Substitutions in a minibinder against a Halobacteroidaceae phosphoesterase

The target is a phosphoesterase from Halobacteroidaceae: MKLAVFSDAHGRNENIKEGLKKLPQVDYLLYAGDGVKDLMECEFLSGFEIIAVKGNRDFNAGYPRERIFKVGRKKILLTHGDNYRIKWGIDQLYYRAQELEANIVIFGHTHIRYAQEEQGILFFNPGSISLPRDGEEGSFGLLELEEDRINYKHYNLS

The starting design is a 68-residue minibinder: SGFERMRELNEQFDLFLELAGLSEEELYASPEAKRAYKQFLRALFGPDPPAGFDRRRDPREVFEAFAQ

Folding the sequences together gives this model.
């Protein structure tokens, strides 16, 4: 199972289209918020299942703040992260992940790539595809779920 | 830690915008401003952040050196 992971496009959806060209064919696209309504109206989003949440700038978007779902044997928490104060500490998000028995936590909001495993839980932020804050180009992710293995990688647009 | 690096980068981004007098939109609309921000980060952290980060460097002093 292959999962494309994007966040924080902020309406600049051509960047997601360009990012998808750099990935193998995927089974899922996960979107961690900000600009969710504009994205979900794009015609190029076809050929995969889409799971999206709203972010702190997605007023009245009609999307949930978090999604909990399974891909194969892995339980995934998808959230923007703002309601867990992710810019200030990982503790609240980690606590939520433990409560839910999540294997993978996907978040956004910080516009900075992140990948760390903590006590068997992968915490992954694709960064911002449009507005990176680490001085680099826009970024996104690919997760590959095997039977008992999680492979993950960041990509840059350039 | 990886989280500490992410938090620090966010703090420096906000500070850079404040010192430069830019909105986030204005920064991303300017190749020059993006280059200046990248140079600012390199001056603070070096090529291997945050392992190479000098926590005693004053970001305001670093910015002033580049703004001249």
């Amino acid at each position: 199972m292959k999962l494309a992971v994007f966040s924080d496009a902020h309406g600049r959806n051509e960047n997601i289209k360009e990012g998808l060209k750099k990935l193998p064919q995927v089974d899922y696209l996960l979107y961690a918020g900000d600009g969710v309504k504009d994205l979900m109206e794009c015609e190029f989003l076809s050929g995969f299942e889409i799971i999206a949440v709203k972010g702190n700038r997605d007023f009245n978007a009609g999307y949930p703040r978090e999604r909990i779902f399974k891909v194969g044997r892995k339980k995934i928490l998808l959230t923007h992260g703002d309601n867990y104060r992710i810019k200030w500490g990982i503790d609240q998000l980690y606590y939520r992940a433990q409560e839910l028995e999540a294997n993978i936590v996907i978040f956004g909001h910080t516009h900075i790539r992140y990948a760390q495993e903590e006590q068997g839980i992968l915490f992954f932020n694709p960064g911002s595809i449009s507005l990176p804050r680490d001085g680099e180009e826009g970024s996104f992710g690919l997760l590959e779920l095997e039977e008992d293995r999680i492979n993950y990688k960041h990509y840059n647009l350039s | 830690s990886g989280f500490e690096r992410m938090r620090e980068l966010n703090e420096q981004f906000d500070l850079f915008l404040e010192l430069a007098g830019l909105s986030e939109e204005e920064l991303y609309a300017s190749p020059e401003a993006k280059r200046a921000y990248k140079q600012f980060l390199r001056a603070l952290f070096g090529p291997d952040p945050p392992a190479g980060f000098d926590r005693r460097r004053d970001p305001r002093e670093v910015f002033e050196a580049f703004a001249q």

Every structure and every effect on binding described here is computed, not measured.

The starting design is our first template, the design on which a variant is built and against which it is judged. In Gly2→Ala/Phe3→Tyr, on helix 1, the original glycine grazes target Tyr114 and Gln116, and the phenylalanine lies against target Ile86, Trp88, Gly89, Ile90 and Tyr114. With this pair, predicted binding holds about steady, and the template stays. Ala2 makes fuller contact and Tyr3 hydrogen-bonds to the target backbone, but those bonds may only repay the cost of taking a hydroxyl out of water.

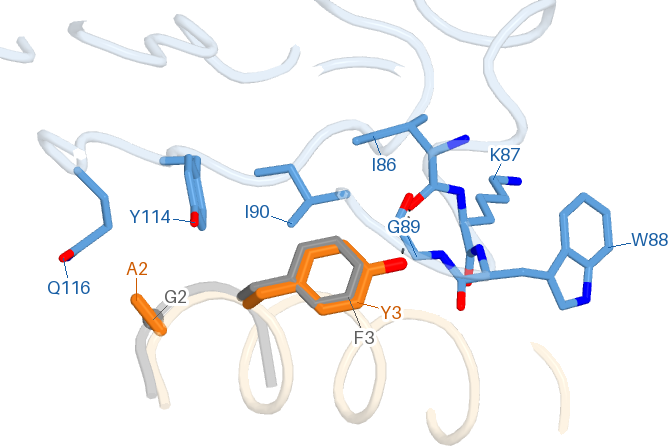
Gly2→Ala/Phe3→Tyr near target Trp88, Tyr114 and Gln116, with old side chains gray, new ones orange and target residues blue. In every panel, a dashed line is a polar contact in that particular model; the text goes by what most predictions agree on, which may be fewer bonds.

Let's talk about Phe3→Gln/Tyr28→Met. Phe3 covers the target's Ile86 to Ile90 stretch, while Tyr28, on helix 2, rests on target Leu131 and Pro132 and hydrogen-bonds to their backbone. The pair is predicted to hurt binding badly. Gln3 retains only target Ile90 and Tyr114, and Met28 loses the backbone bonds, so both sites are probably less well held.

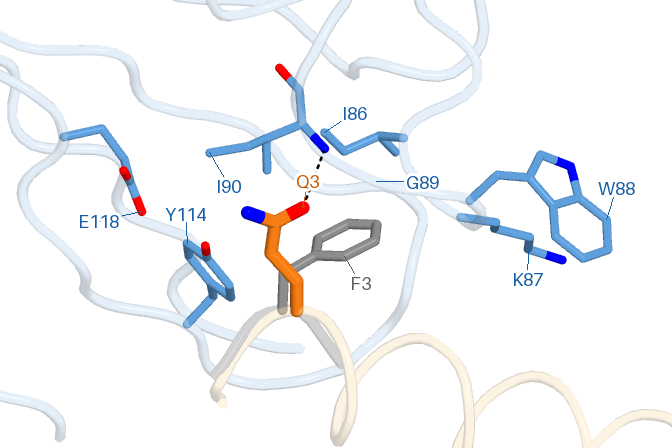
Phe3→Gln beside target Ile86, Trp88, Ile90 and Tyr114.

Phe3→Met/Leu9→Phe replaces the same ring along with a helix 1 leucine that touches target Ile112 and Asp134. Bearing these substitutions, the binder is expected to bind far less strongly. It cannot be placed reliably on the target, so there are no contacts to interpret, though hydrophobicity alone seems insufficient.

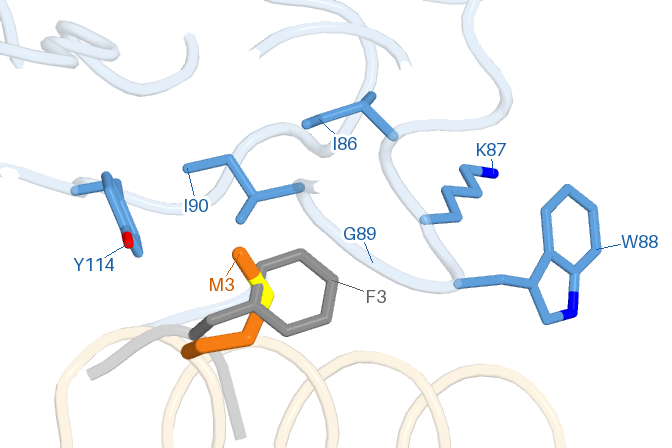
Phe3→Met with target Ile86 through Ile90 and Tyr114.

In Met6→Ile/Phe13→Gln, both on helix 1, the methionine sits among target Phe107, Thr110, Ile112 and Tyr114, and the phenylalanine leans on target Arg133. The prediction is severely impaired binding. No dependable binding mode emerges. A branched isoleucine may fit poorly where flexible methionine reached, or glutamine may be a poor substitute for a ring against arginine.

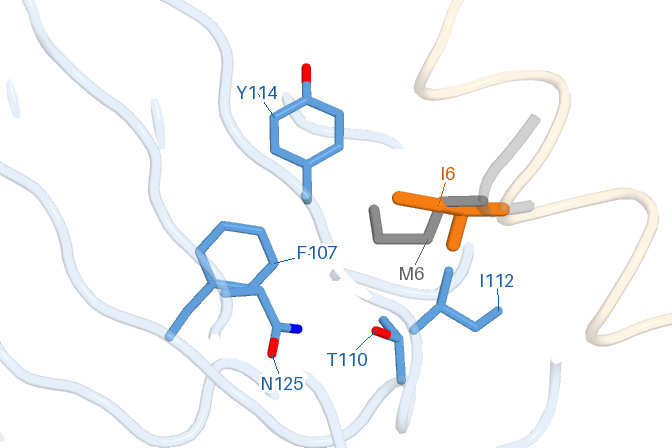
Met6→Ile among target Phe107, Thr110, Ile112 and Tyr114.

Leu9→Met/Phe13→Asp changes the side chains that meet target Ile112, Asp134 and Arg133. Engineered into the template, it greatly loosens predicted binding. The placement is again uncertain. Aspartate could in principle pair with Arg133, but I suspect the broad aromatic face matters more than an opposite charge.

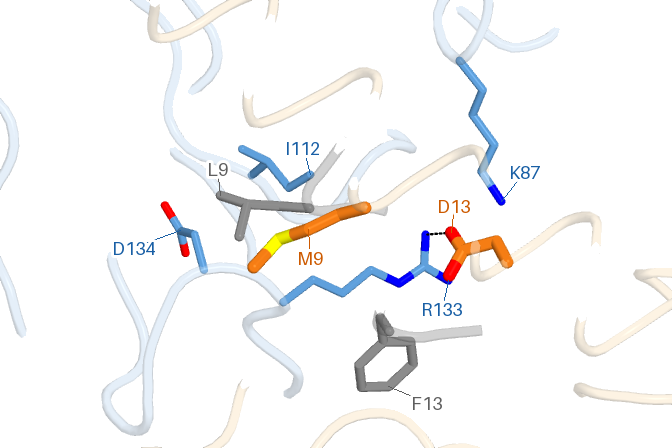
Leu9→Met/Phe13→Asp near target Ile112, Arg133 and Asp134.

Met6→Glu/Leu9→Pro alters two hydrophobic residues that share target Ile112. With these substitutions, modelled binding weakens sharply, and no trustworthy arrangement is found. Burying a carboxylate is costly and proline disrupts helices, so either could be responsible.

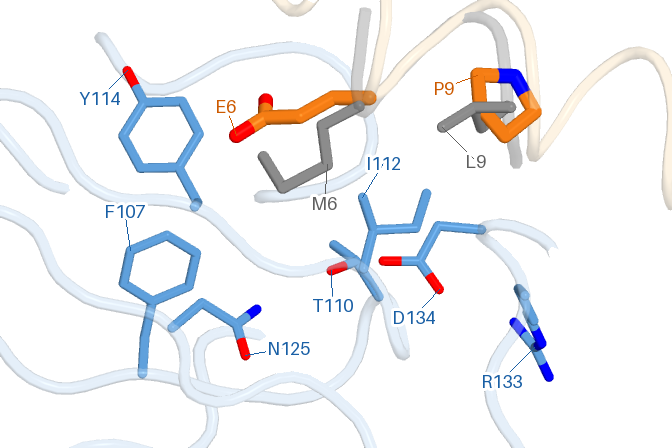
Met6→Glu/Leu9→Pro with target Phe107, Ile112, Tyr114 and Asp134.

Now consider Phe13→Tyr/Tyr28→His, which exchanges the rings lying on target Arg133 and on target Leu131 and Pro132. It helps predicted binding, and this variant becomes the template. Tyr13 stays on Arg133, and His28 keeps the packing and the backbone bond to Pro132, though not the bond to Leu131. Binder Glu24 now touches Leu131 too. Keeping both sites aromatic probably preserves the fit, but the contacts do not clearly explain the gain.

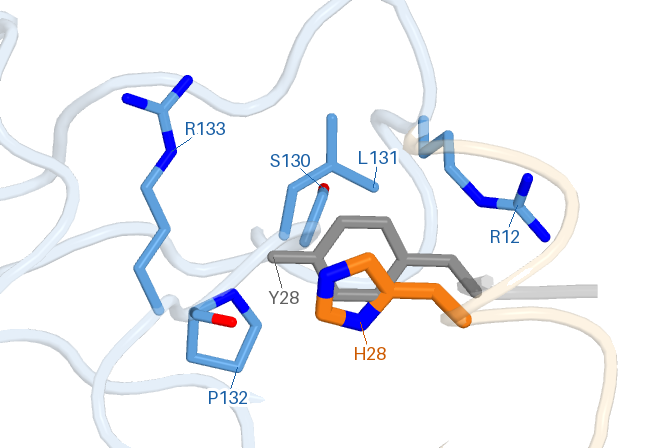
Tyr28→His beside target Leu131, Pro132 and Arg133.

Gly2→Ala/Tyr13→Phe/Pro50→Val involves the glycine skimming target Tyr114 and Gln116, the ring on target Arg133, and a loop proline with no persistent target contact. Bearing all three, the binder is predicted to bind more strongly, and they are carried into the template. Ala2 settles against Tyr114 and Gln116, Phe13 keeps Arg133, and Val50 reaches target Arg113 and Asp134, while binder Leu9 leaves Asp134. The added packing is a plausible cause, although no substitution is isolated.

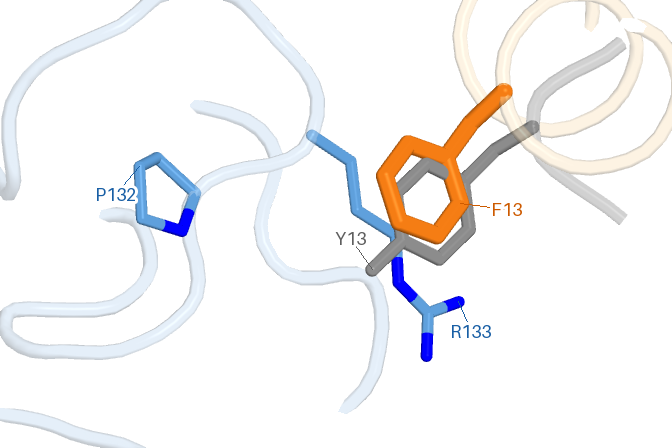
Tyr13→Phe next to target Pro132 and Arg133.

In Glu24→Arg/Leu41→Ile, the helix 2 glutamate forms a salt bridge with target Arg133, and the helix 3 leucine rests on target Asp134. The computed result is greatly impaired binding. Arg24 faces target Arg57, Lys87 and Arg133, Ile41 only brushes Arg133, and binder His28 loses target Pro132. Charge repulsion is a likely contributor, perhaps compounded by poorer packing at position 41.

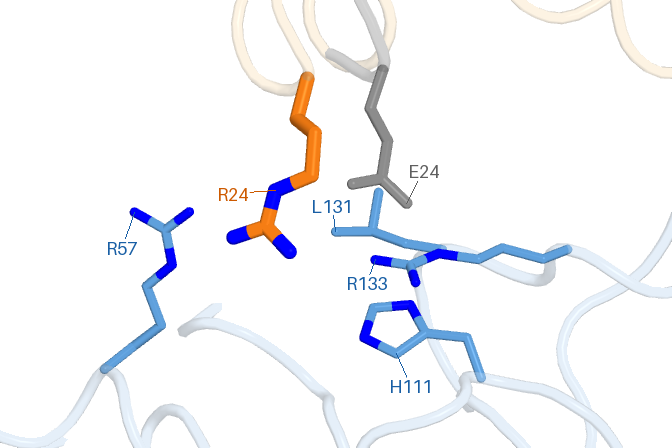
Glu24→Arg near target Arg57, Leu131 and Arg133.

Phe3→Asp/Glu25→Arg/His28→Glu replaces the ring on target Ile86 to Ile90, a helix 2 glutamate with no regular partner, and the histidine on target Leu131 and Pro132. Built into the template, it loosens predicted binding. Asp3 hydrogen-bonds to target Tyr114 and Glu28 pairs with target Arg57, but Asp3 also approaches target Asp91, and Arg25 approaches Arg57. Like charges and lost packing presumably outweigh the new polar bonds.

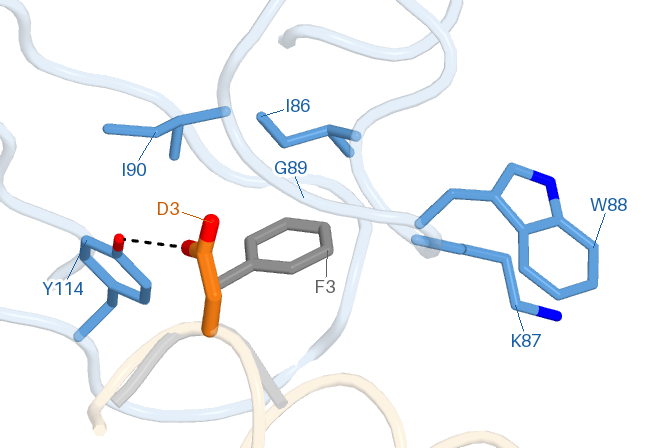
Phe3→Asp with target Trp88, Gly89, Ile90 and Tyr114.

Glu24→Lys/Lys34→Arg changes the salt-bridge partner of target Arg133 and a helix 3 lysine lying against target Glu136. With this pair, predicted binding weakens. Lys24 sits near target Arg57 and Arg133, and Arg34 finds no lasting contact. Both positive residues tried at position 24 accompany losses, which suggests that this basic patch prefers an acid.

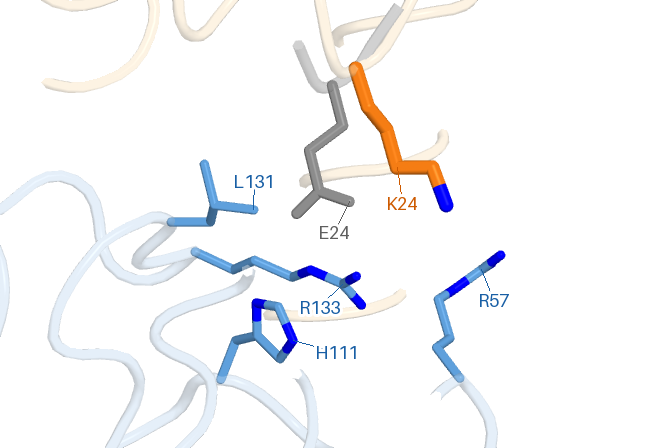
Glu24→Lys near target Arg57, His111 and Arg133.

Take Ala2→His/Lys34→Arg/Lys38→Val. The alanine touches target Tyr114 and Gln116, and both helix 3 lysines touch target Glu136, Lys38 with a salt bridge. The combination is expected to hurt binding. His2 gains a hydrogen bond to Gln116, but Arg34 disengages and Val38 has no charge to offer Glu136, which may cost more than the histidine returns.

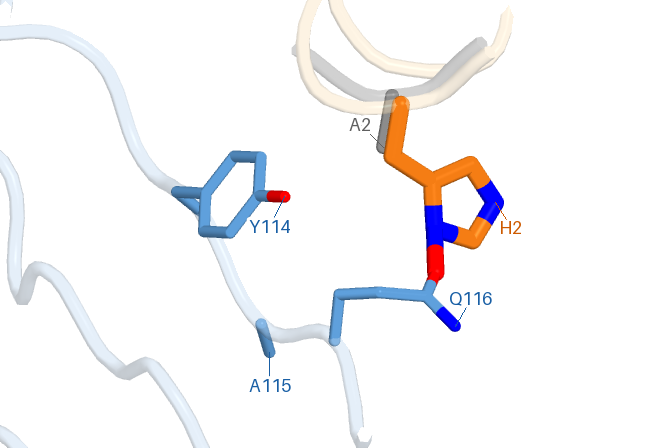
Ala2→His beside target Tyr114, Ala115 and Gln116.

Met6→Ile/Leu9→Tyr returns to the pair on target Ile112, of which the methionine also reaches target Phe107, Thr110 and Tyr114. Carrying both, the binder is modelled as binding far less strongly. Ile6 falls short of Phe107, Tyr9 extends to target Asp134, and binder Val50 loses its contacts. The tyrosine may crowd out that loop, though isoleucine at position 6 has now appeared in two large losses.

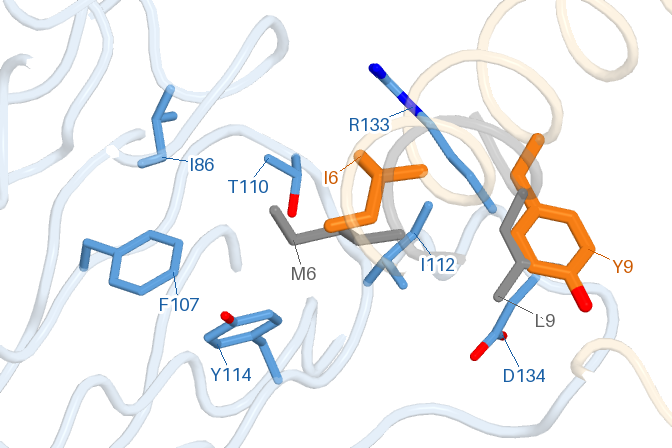
Met6→Ile/Leu9→Tyr among target Phe107, Ile112, Tyr114 and Asp134.

In Leu9→Arg/His28→Tyr/Val50→Pro, the leucine touches target Ile112, the histidine target Leu131 and Pro132, and the valine target Arg113 and Asp134. The calculation gives heavily impaired binding. Arg9 still meets Ile112 and Tyr28 bonds to the backbone of Leu131 and Pro132, while Pro50 no longer holds the target. A charge against hydrophobic Ile112 and the lost loop packing seem the likelier causes.

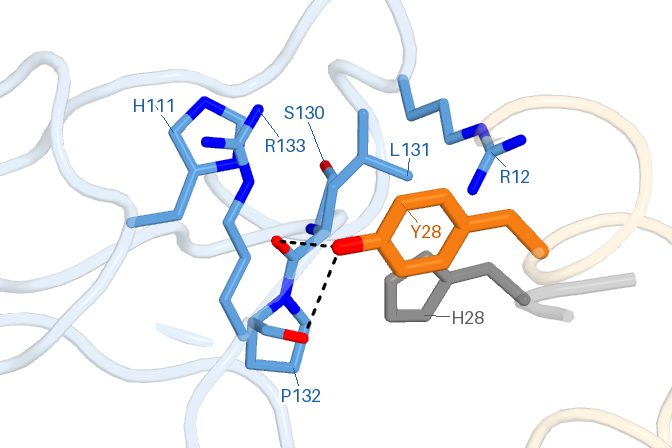
His28→Tyr with target Leu131, Pro132 and Arg133.

Lys38→Tyr/Val50→Asn changes the lysine paired with target Glu136 and the valine on target Arg113 and Asp134. Introduced into the template, it loosens computed binding a great deal. Tyr38 lies against target Gly135 and Glu136 without a salt bridge, Asn50 makes only glancing contact, and binder His28 loses its backbone bond. Both the ion pair and the loop packing may matter.

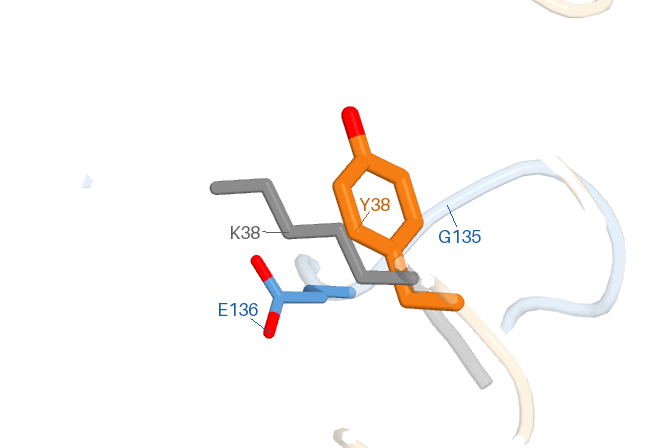
Lys38→Tyr beside target Gly135 and Glu136.

In Asn10→Leu/His28→Tyr, the helix 1 asparagine touches target Ile112 and hydrogen-bonds to target Arg133 and the Thr110 backbone, while the histidine bonds to the backbone of target Pro132. With this pair, predicted binding improves, and the variant becomes the template. Leu10 lies against target Lys87 and Ile112, and Tyr28 bonds to the backbone of both Leu131 and Pro132. Binder Arg7 gains a bond to the Lys87 backbone, although Phe3 and Met6 let go of target Ile86 and Phe107, respectively. Leucine may be cheaper to bury than asparagine, and tyrosine's extra bond may help, but their shares cannot be separated.

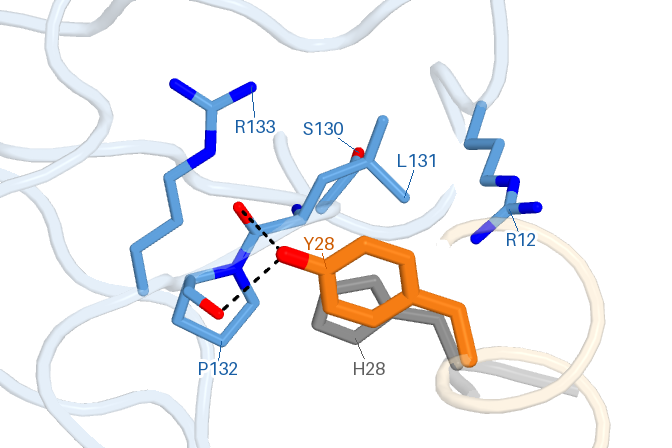
His28→Tyr near target Ser130, Leu131 and Pro132.

That variant is the best overall, with a confidently modelled interface and far better predicted binding than the start. Its net changes are Gly2→Ala/Asn10→Leu/Pro50→Val, since positions 13 and 28 have returned to their original residues.

Its sequence is: SAFERMRELLEQFDLFLELAGLSEEELYASPEAKRAYKQFLRALFGPDPVAGFDRRRDPREVFEAFAQ

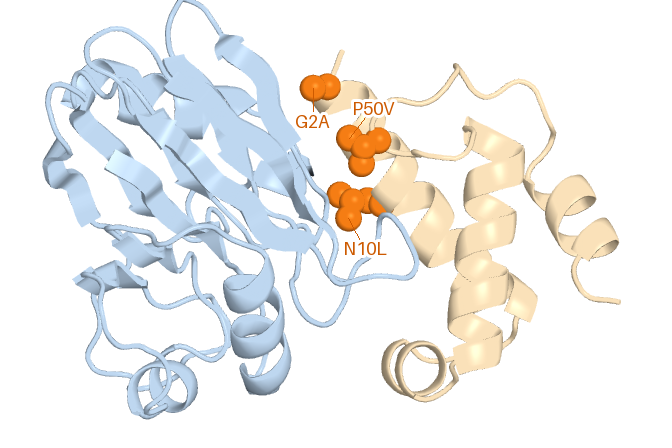
The whole final complex, with the target pale blue, the binder pale orange and the side chains that differ from the start as orange spheres.

The predictions favor a largely nonpolar face on binder helix 1: a small Ala2 against target Tyr114 and Gln116, an aromatic residue at position 3 on target Trp88 to Ile90, and Met6, Leu9 and Leu10 around target Ile112, with Arg7 bonding to the backbone nearby. Along the target's Leu131 to Asp134 loop they favor rings at binder positions 13 and 28, supported by Leu41 and the unvaried Tyr37, with Val50 adding packing on target Arg113 and Asp134. Charges are best kept complementary, with binder Glu24, Lys38 and the unvaried Asp48 facing target Arg133, Glu136 and Arg113, respectively.

Because substitutions always come in groups, preferences at single positions remain inferences. With that caution, the predictions argue against charges at binder positions 3, 6 and 9, proline within helix 1, isoleucine at 6, a bulky ring at 9, nonaromatic residues at 3, 13 or 28, a positive charge at 24, and giving up Lys38 or Val50.